Client: Which surface of the target, a CdvA-like coiled-coil domain-containing protein from Thermoprotei, does this 93-residue minibinder cover?

Target sequence: MIREFSNVKDLIGYIDSKLMDLRKEFGEVIRYVEELRRKAEAQKKISSILTKLGAEARLVTQAVEIDLKSVKIAFNPSAEYELRYYERYIEDLNQKINKLASMRKDLDAVSTELSELPARIIVMLKDDIPDLIILKL

Starting binder: GARALAERSLERIARFAREGGSEEELRRLAREFRQALYRLPPEEAERQIERAAAVVKAGGPDFIRRLAKILQGFFQNIVAELEEDERARRRAQ

Predicted starting complex, target first:
Amino acid sequence: MIREFSNVKDLIGYIDSKLMDLRKEFGEVIRYVEELRRKAEAQKKISSILTKLGAEARLVTQAVEIDLKSVKIAFNPSAEYELRYYERYIEDLNQKINKLASMRKDLDAVSTELSELPARIIVMLKDDIPDLIILKL
Amino acid sequence: GARALAERSLERIARFAREGGSEEELRRLAREFRQALYRLPPEEAERQIERAAAVVKAGGPDFIRRLAKILQGFFQNIVAELEEDERARRRAQ
């Protein structure tokens, strides 16, 4: 996606807004993952009993995973299955937050010089994160 | 404590295996054991799980299958049970 900003302050404002949104989402997802960890621990204790009871008790519920070429569908997964994917999501989210925060700091360091240029600010975005900033006189 | 509750629950389950009773009564006993188990440290919980397996095996194949079906239901409904267990702890304080 390509986006134009009137000045450096507006670009920094975009980054700050995105950081706020991502940090809010991070907090919400972390709370859900904590609930999933408790559920997974509880399910593990029940599964351990069922395993020790042997063949007569093989009633273990496992996720049914359907692999369509472009997407996977998981039907009624265990908490441990969900945790694996939510932990990946949290790590990806944290990486985005760290990249934007570093970008914010770097831009702040040169904001005076950039503000003095009579240039159009054109930004190429990847995943809503600036990838290239073009200054066009 | 939680250890004593787990031990008493298993004794009642063993008695249920010998004497019979309603499916609702067996579910209640299984739930009590599960709730006690959640309060135990991991090492003690593992010991109680070993004891539970021995007690249930002594009840025979039909009893094993009945109890396994109840435990499968708990596995599916863990979130609701954790919320009820949390409310019970708050009321006991």
């Amino acid at each position: 996606m390509i986006r134009e900003f009137s000045n450096v302050k507006d670009l920094i404002g975009y980054i700050d807004s995105k950081l706020m949104d991502l940090r809010k989402e991070f907090g919400e997802v972390i709370r859900y993952v904590e609930e999933l960890r408790r559920k997974a621990e509880a399910q593990k204790k029940i599964s351990s009993i069922l395993t020790k009871l042997g063949a007569e008790a093989r009633l273990v519920t496992q996720a049914v995973e359907i692999d369509l070429k472009s997407v996977k569908i998981a039907f009624n997964p265990s908490a441990e299955y969900e945790l694996r994917y939510y932990e990946r999501y949290i790590e990806d989210l944290n990486q985005k937050i760290n990249k934007l925060a570093s970008m914010r700091k770097d831009l702040d360091a040169v904001s005076t010089e950039l503000s003095e240029l009579p240039a159009r600010i054109i930004v190429m975005l990847k995943d809503d994160i600036p990838d290239l900033i073009i200054l066009k006189l | 404590g939680a250890r004593a509750l787990a031990e008493r629950s298993l004794e009642r389950i063993a008695r249920f295996a010998r004497e019979g009773g309603s499916e609702e009564e067996l579910r209640r006993l299984a739930r009590e054991f599960r709730q006690a188990l959640y309060r135990l440290p991991p090492e003690e919980a593992e010991r109680q799980i070993e004891r539970a397996a021995a007690v249930v095996k002594a009840g025979g194949p039909d009893f094993i299958r009945r109890l396994a079906k109840i435990l499968q239901g708990f596995f599916q409904n863990i979130v609701a049970e954790l919320e009820e267990d949390e409310r019970a702890r708050r009321r006991a304080q």

Consultant: Mainly a helical stretch from Arg38 to Thr61, where the target's hydrophobic Ile46, Ile49, Leu50 and Leu53 lie among Lys39, Gln43, Lys45 and Lys52. The binder's second through fifth helices face it. All structures and binding outcomes here are computed, not measured.

Client: Is the binder variant Arg34Met/Leu67Phe positive, negative or null for affinity?

Consultant: Positive, by prediction, so it becomes the running best. In helix 2, Met34 rests on target Ile46 as arginine does, but brings no charge to that hydrophobic spot. In helix 4, Phe67 grazes target Leu53, where leucine has no steady contact. Either mutation could be responsible.

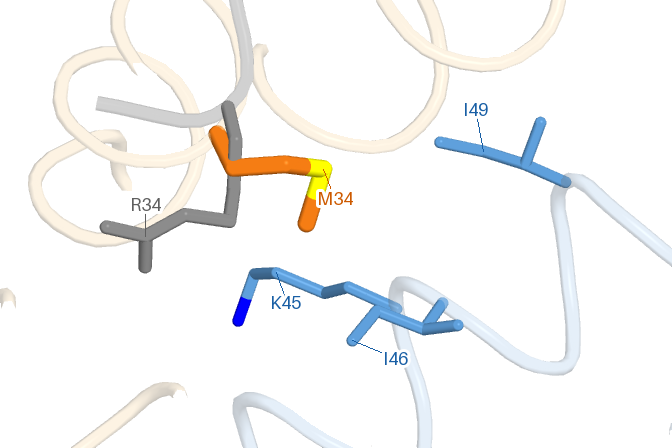
Arg34Met beside target Lys45, Ile46 and Ile49, with the old side chain gray, the new one orange and target residues blue. In every panel, a dashed line is a polar contact in that particular model; the text follows the consensus of the predictions, so the two can differ.

Client: How does Leu71Asn/Gln76Ile compare with the running best?

Consultant: It is predicted to bind far worse. Binder Leu71, in helix 4, covers target Ile49 and Leu50, while Gln76 makes a backbone hydrogen bond with target Lys39. The variant cannot be placed reliably, so the cost of putting polar asparagine on a hydrophobic patch is only an inference.

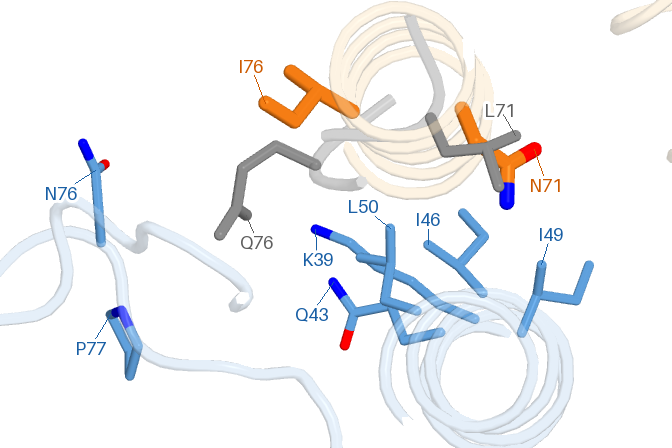
Leu71Asn/Gln76Ile laid onto the earlier pose, near target Lys39, Ile49 and Leu50.

Client: Is binding gained or reduced with Glu46Gln/Pro61Leu?

Consultant: Neither; predicted binding is about unchanged, and the running best stays. Gln46 in helix 3 gives up a salt bridge to target Lys52, as does binder Glu50, while Leu61 in helix 4 meets target Glu56 more fully than proline. The changes may cancel, or each may matter little.

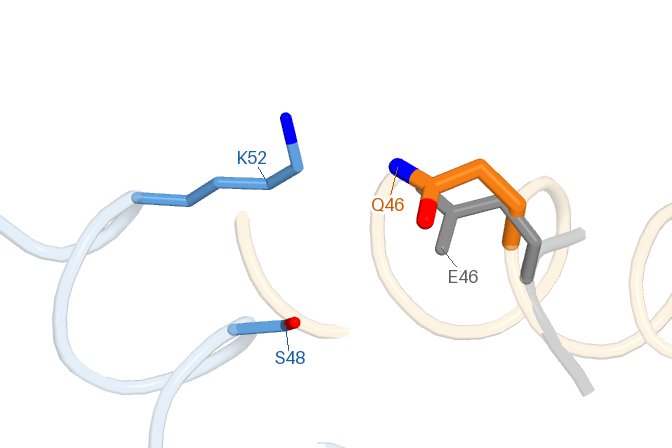
Glu46Gln beside target Ser48 and Lys52.

Client: Does binding survive Ile64Thr/Val79Tyr intact?

Consultant: Yes, and it is predicted to improve, so both are carried forward. Thr64 in helix 4 keeps isoleucine's contact with target Leu53. Tyr79 in helix 5 still lies against target Lys39 and adds a hydrogen bond to target Tyr32, which valine's side chain cannot offer. The backbones of binder Leu37 and Tyr38 also gain bonds to target Lys45.

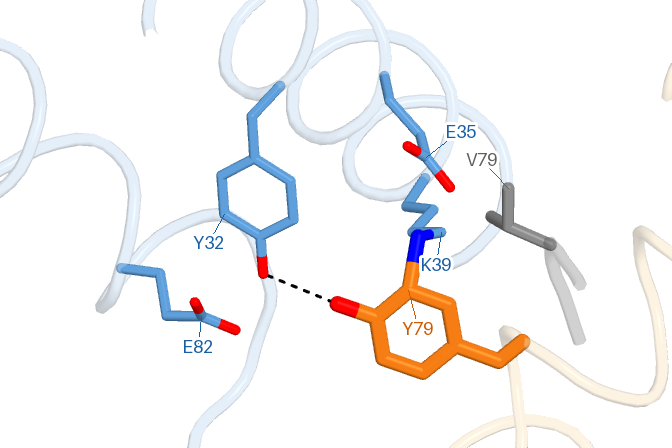
Val79Tyr near target Tyr32 and Lys39, with the old binder laid onto the new pose.

Client: With Ile78Leu/Leu82Ile, is the complex more or less stable?

Consultant: Less stable, as modelled. In helix 5, Leu78 retains isoleucine's contacts with target Lys39, Ala42 and Gln43. Leu82 sits against target Lys39 and Ala42, whereas Ile82 only brushes the lysine. Since these mutations merely move a branch, shape seems to matter here beyond hydrophobicity.

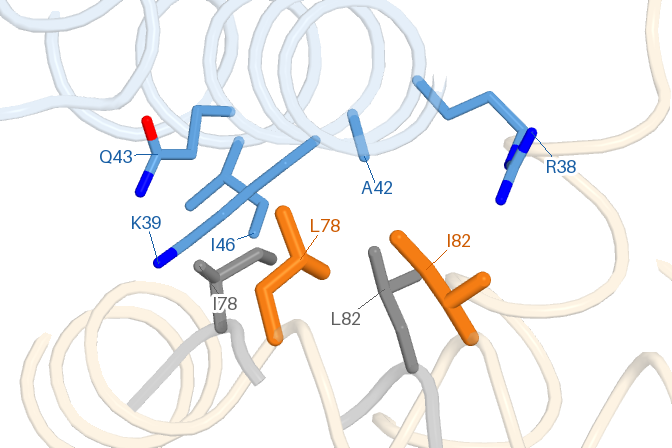
Ile78Leu/Leu82Ile beside target Lys39, Ala42 and Gln43.

Client: Does Leu37Thr/Ala68Phe favour or disfavour binding?

Consultant: It strongly disfavours predicted binding. Leu37 in helix 2 holds target Lys45 through packing and a backbone hydrogen bond, and Ala68 in helix 4 lightly touches target Leu50, Leu53 and Ala55. Threonine might unsettle the helix, or phenylalanine crowd the interface, but there is no trustworthy pose to tell from.

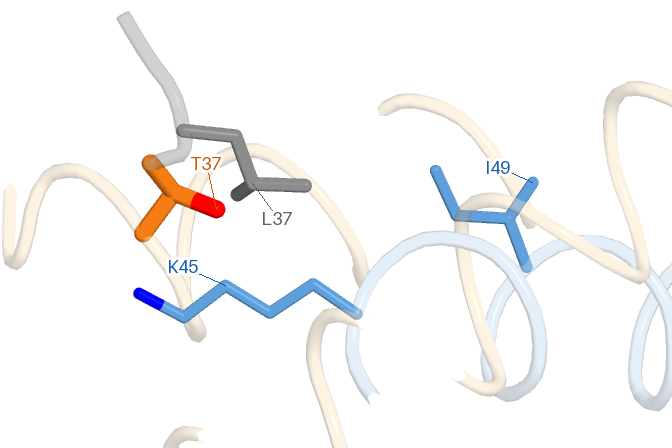
Leu37Thr laid onto the earlier pose, beside target Lys45 and Ile49.

Client: How do you rate Phe33Met/Ala45Glu for affinity?

Consultant: Null is the expectation, so neither is kept. Met33 in helix 2 skims target Ile49, just like phenylalanine. Glu45 in helix 3 adds a salt bridge to target Lys45, but that lysine loses its packing with binder Leu37 and its backbone bond with binder Leu40, perhaps an even trade.

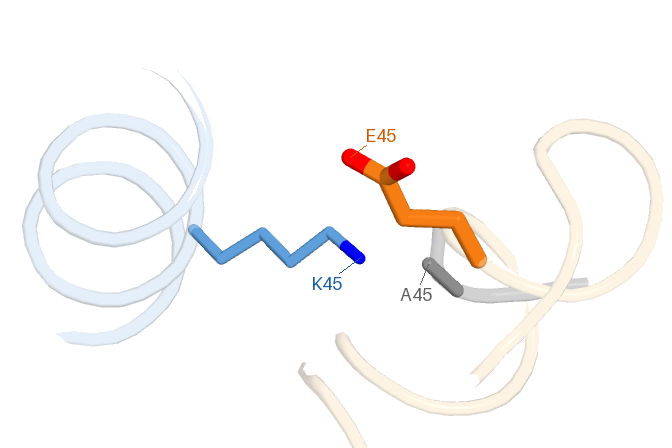
Ala45Glu beside target Lys45.

Client: Following Ala68Ile/Phe75Leu, how does the binder compare with the running best?

Consultant: Its computed binding is far worse. In helix 4, Ile68 fits more closely than alanine against target Leu50, Leu53 and Ala55. Phe75 spans target Gln43, Ile46, Val60, Thr61 and Ser78; leucine keeps the first two and picks up target Leu59, but loses the backbone bond to Gln43. Removing the broad ring is a plausible cause.

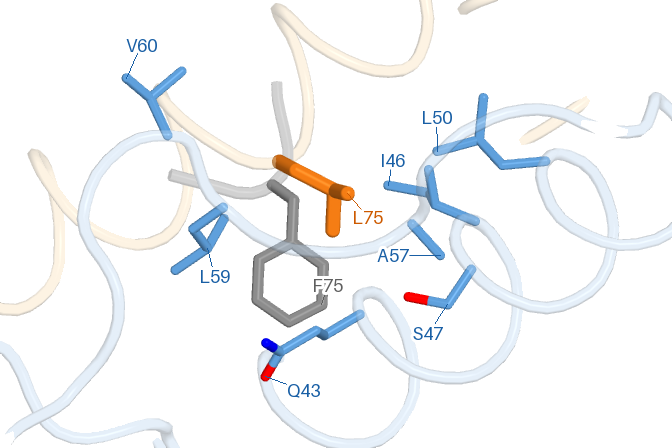
Phe75Leu among target Gln43, Ile46, Leu59 and Val60.

Client: Does Thr64Ile/Phe75Tyr raise or reduce binding?

Consultant: Neither appreciably, by prediction, so the running best stands. Tyr75 preserves most of phenylalanine's contacts and the backbone bond to target Gln43, suggesting that either ring serves. Restoring Ile64 loosens contact with target Leu53 at no evident cost, a hint that threonine is not essential.

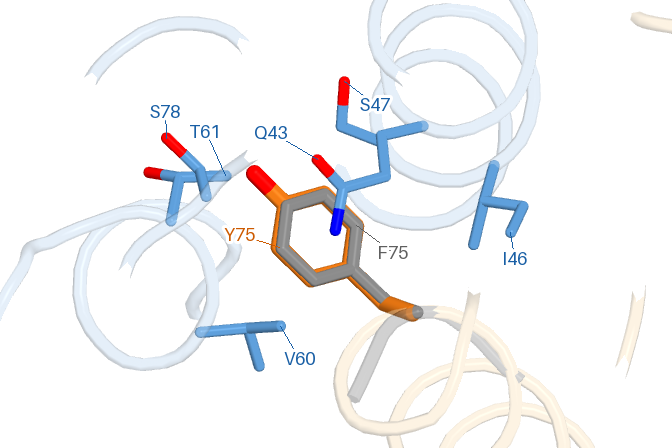
Phe75Tyr among target Gln43, Ile46, Thr61 and Ser78.

Client: Does binding hold up under Ala52Val/Tyr79Asp?

Consultant: Yes, and modelled binding improves, making this the running best. In helix 3, Val52 reaches target Ile49, where alanine has no steady contact. Asp79 exchanges tyrosine's packing and hydrogen bond for a salt bridge with target Lys39. Extra hydrophobic cover and a matched charge both make sense, though their shares cannot be separated.

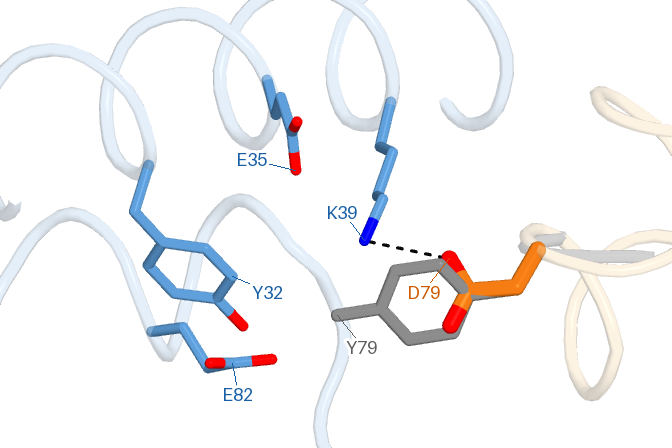
Tyr79Asp near target Tyr32, Glu35 and Lys39.

Client: Would Glu46Asp/Ile78Ala make the complex more or less stable?

Consultant: Less stable, according to the computation. Asp46 keeps the charge but appears too short to bridge to target Lys52. Ala78 holds on to target Lys39 and loses target Gln43. The backbones of binder Leu37, Tyr38 and Leu40 also release target Lys45, so the binder may sit differently.

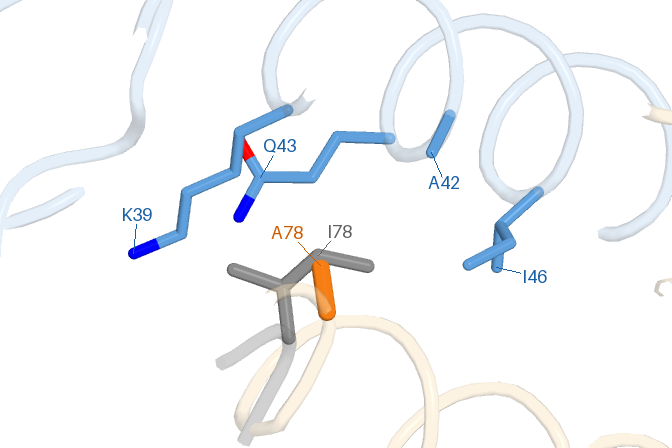
Ile78Ala beside target Lys39, Ala42 and Gln43.

Client: Is Leu40Asp/Glu50Tyr favourable or unfavourable for binding?

Consultant: It is predicted to be neither, and is not kept. Loop position 40 bonds to target Lys45 through its backbone, which aspartate also supplies. Tyr50 in helix 3 replaces glutamate's packing and salt bridge with a glancing touch on target Lys52, so that bridge looks dispensable.

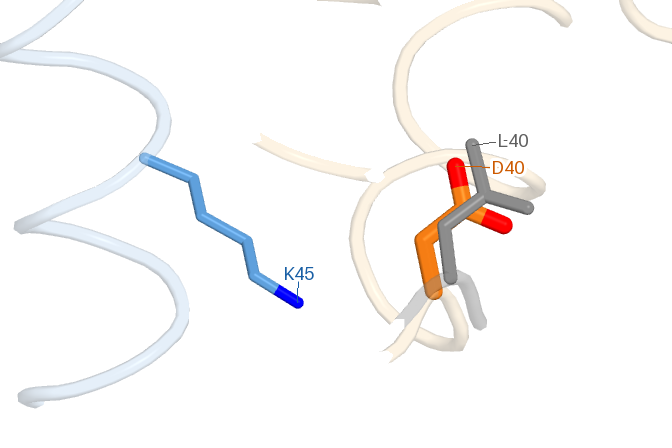
Leu40Asp beside target Lys45.

Client: Positive, negative or null for affinity: Arg65Tyr/Ile78Tyr?

Consultant: Negative, as computed. Position 65 in helix 4 has no steady target contact either way. Tyr78 loses isoleucine's hold on target Lys39 and Gln43, and the backbone bonds to target Lys45 disappear again. The ring probably fits poorly where the compact, branched side chain sits.

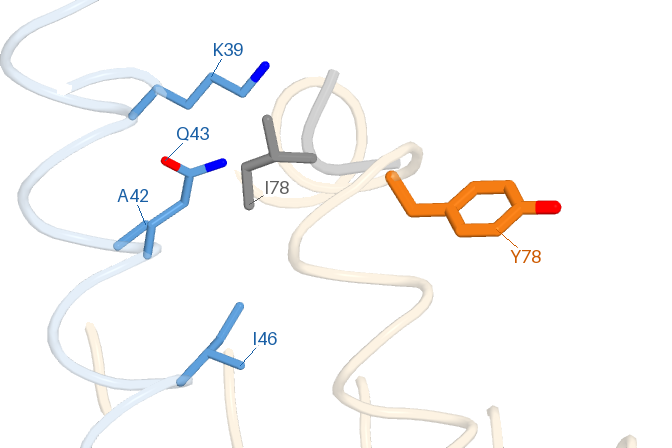
Ile78Tyr with target Lys39, Ala42 and Gln43.

Client: How does Phe67Ile/Phe75Asn measure against the running best?

Consultant: It is expected to bind worse. Position 67 still only grazes target Leu53. Asn75 adds a hydrogen bond to target Gln43 but abandons target Ser47, Thr61 and Ser78. A new polar bond apparently does not replace the surface a ring covers.

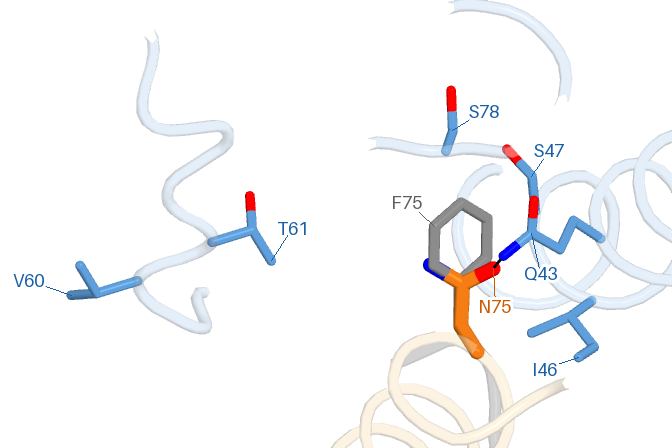
Phe75Asn with target Gln43, Ser47, Thr61 and Ser78.

Client: Is binding gained or reduced with Gln72Tyr/Phe75Thr?

Consultant: Reduced, in the prediction. In helix 4, Tyr72 keeps glutamine's contact with target Leu50 and trades target Val60 for Glu56, bonding to its backbone. Thr75 touches target Ile46 and Val60, but loses target Gln43, Ser47, Thr61 and Ser78. Suspicion again falls on the missing ring.

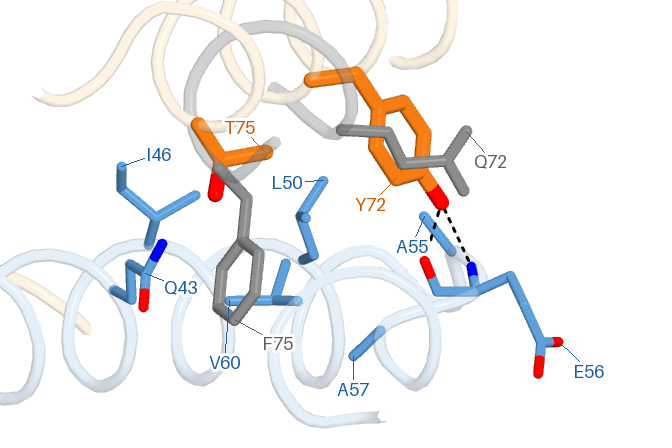
Gln72Tyr/Phe75Thr among target Ile46, Leu50, Glu56 and Val60.

Client: Does binding come through Ala68Ile/Gln72Tyr intact?

Consultant: Yes, predicted binding is about level, so the running best remains. Ile68 fills in against target Leu50, Leu53 and Ala55, and Tyr72 covers target Leu50 and Val60 as glutamine does. Both mutations appear in earlier variants lacking the ring at binder position 75, so their tolerance here points to that loss as the problem there.

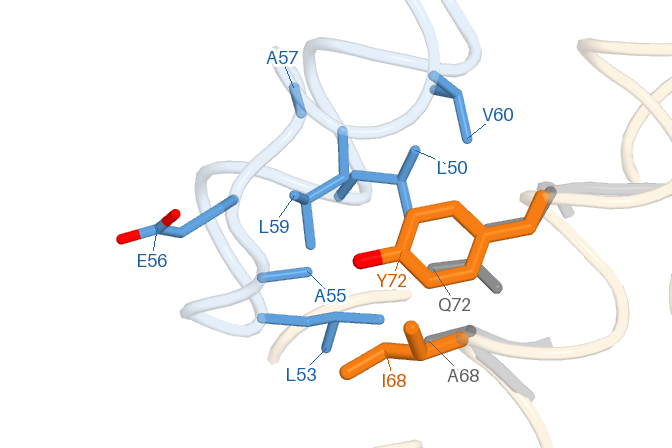
Ala68Ile/Gln72Tyr beside target Leu50, Leu53, Ala55 and Val60.

Client: If Ala53Leu/Ile78Asn goes in, is the complex more or less stable?

Consultant: Far less stable, as modelled. In helix 3, the new leucine extends alanine's contact with target Lys52 to target Leu53. Asn78 keeps target Lys39 but loses target Gln43, and the backbone bonds to target Lys45 vanish. This fits the other replacements of binder Ile78, though the bulkier leucine may contribute.

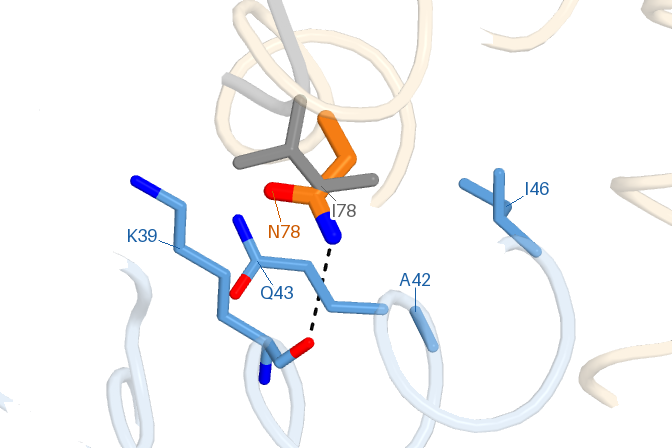
Ile78Asn beside target Lys39, Ala42 and Gln43.

Client: Does Met34Thr/Ala45Gln favour or disfavour binding?

Consultant: Neither, by prediction, and it is not adopted. Thr34 loses methionine's contacts with target Ile46 and Ile49. Gln45 packs against and hydrogen-bonds to target Lys45, which alanine only brushes, and may compensate. Binder Leu37 and Tyr38 lose their backbone bonds to that lysine, so these seem replaceable.

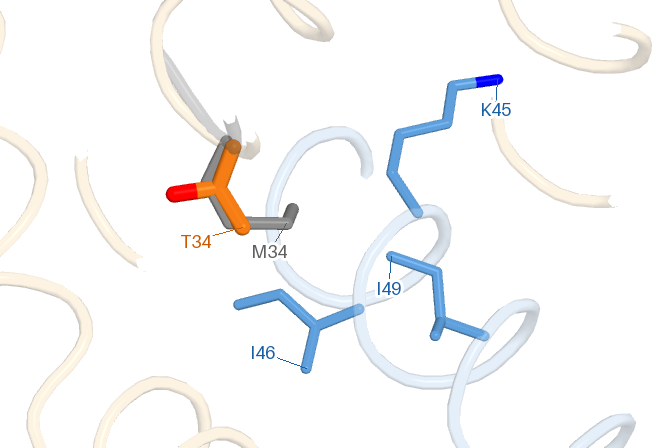
Met34Thr with target Lys45, Ile46 and Ile49.

Client: Which design is best overall?

Consultant: The one carrying Arg34Met/Ala52Val/Ile64Thr/Leu67Phe/Val79Asp. It is predicted to bind far better than the start, with a confidently modelled interface.

Its sequence: GARALAERSLERIARFAREGGSEEELRRLAREFMQALYRLPPEEAERQIERVAAVVKAGGPDFTRRFAKILQGFFQNIDAELEEDERARRRAQ

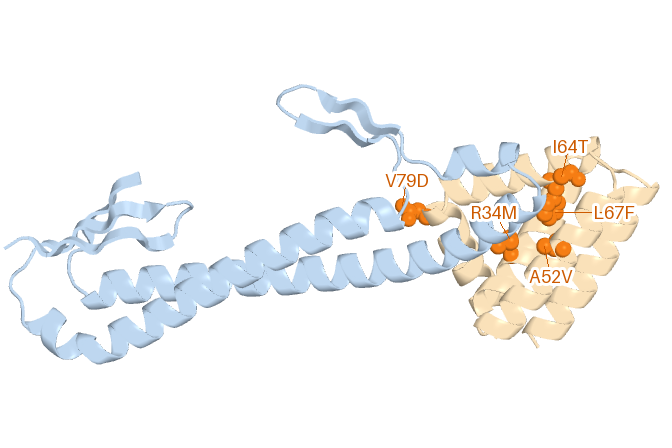
The whole final complex, with the target pale blue, the binder pale orange and side chains that differ from the start as orange spheres.

Client: What does this target want from a binder?

Consultant: Because the mutations come in pairs, each assignment is an inference. The predictions most consistently favour an aromatic ring at binder position 75, spread over target Gln43, Ile46, Thr61 and Ser78, and isoleucine at 78, against target Lys39 and Gln43. They also support keeping binder Leu71 on target Ile49 and Leu50, binder Leu82 by target Lys39 and Ala42, and binder Leu37 by target Lys45. The favoured design adds hydrophobic Met34 and Val52 around target Ile49, and acidic Asp79 opposite target Lys39.

The predictions argue against non-aromatic residues at binder position 75 and changes of size, shape or polarity at 78, and more tentatively against a polar residue at 71 or a large ring at 68. Salt bridges to target Lys52 look negotiable, and extra contacts alone do not ensure better predicted binding.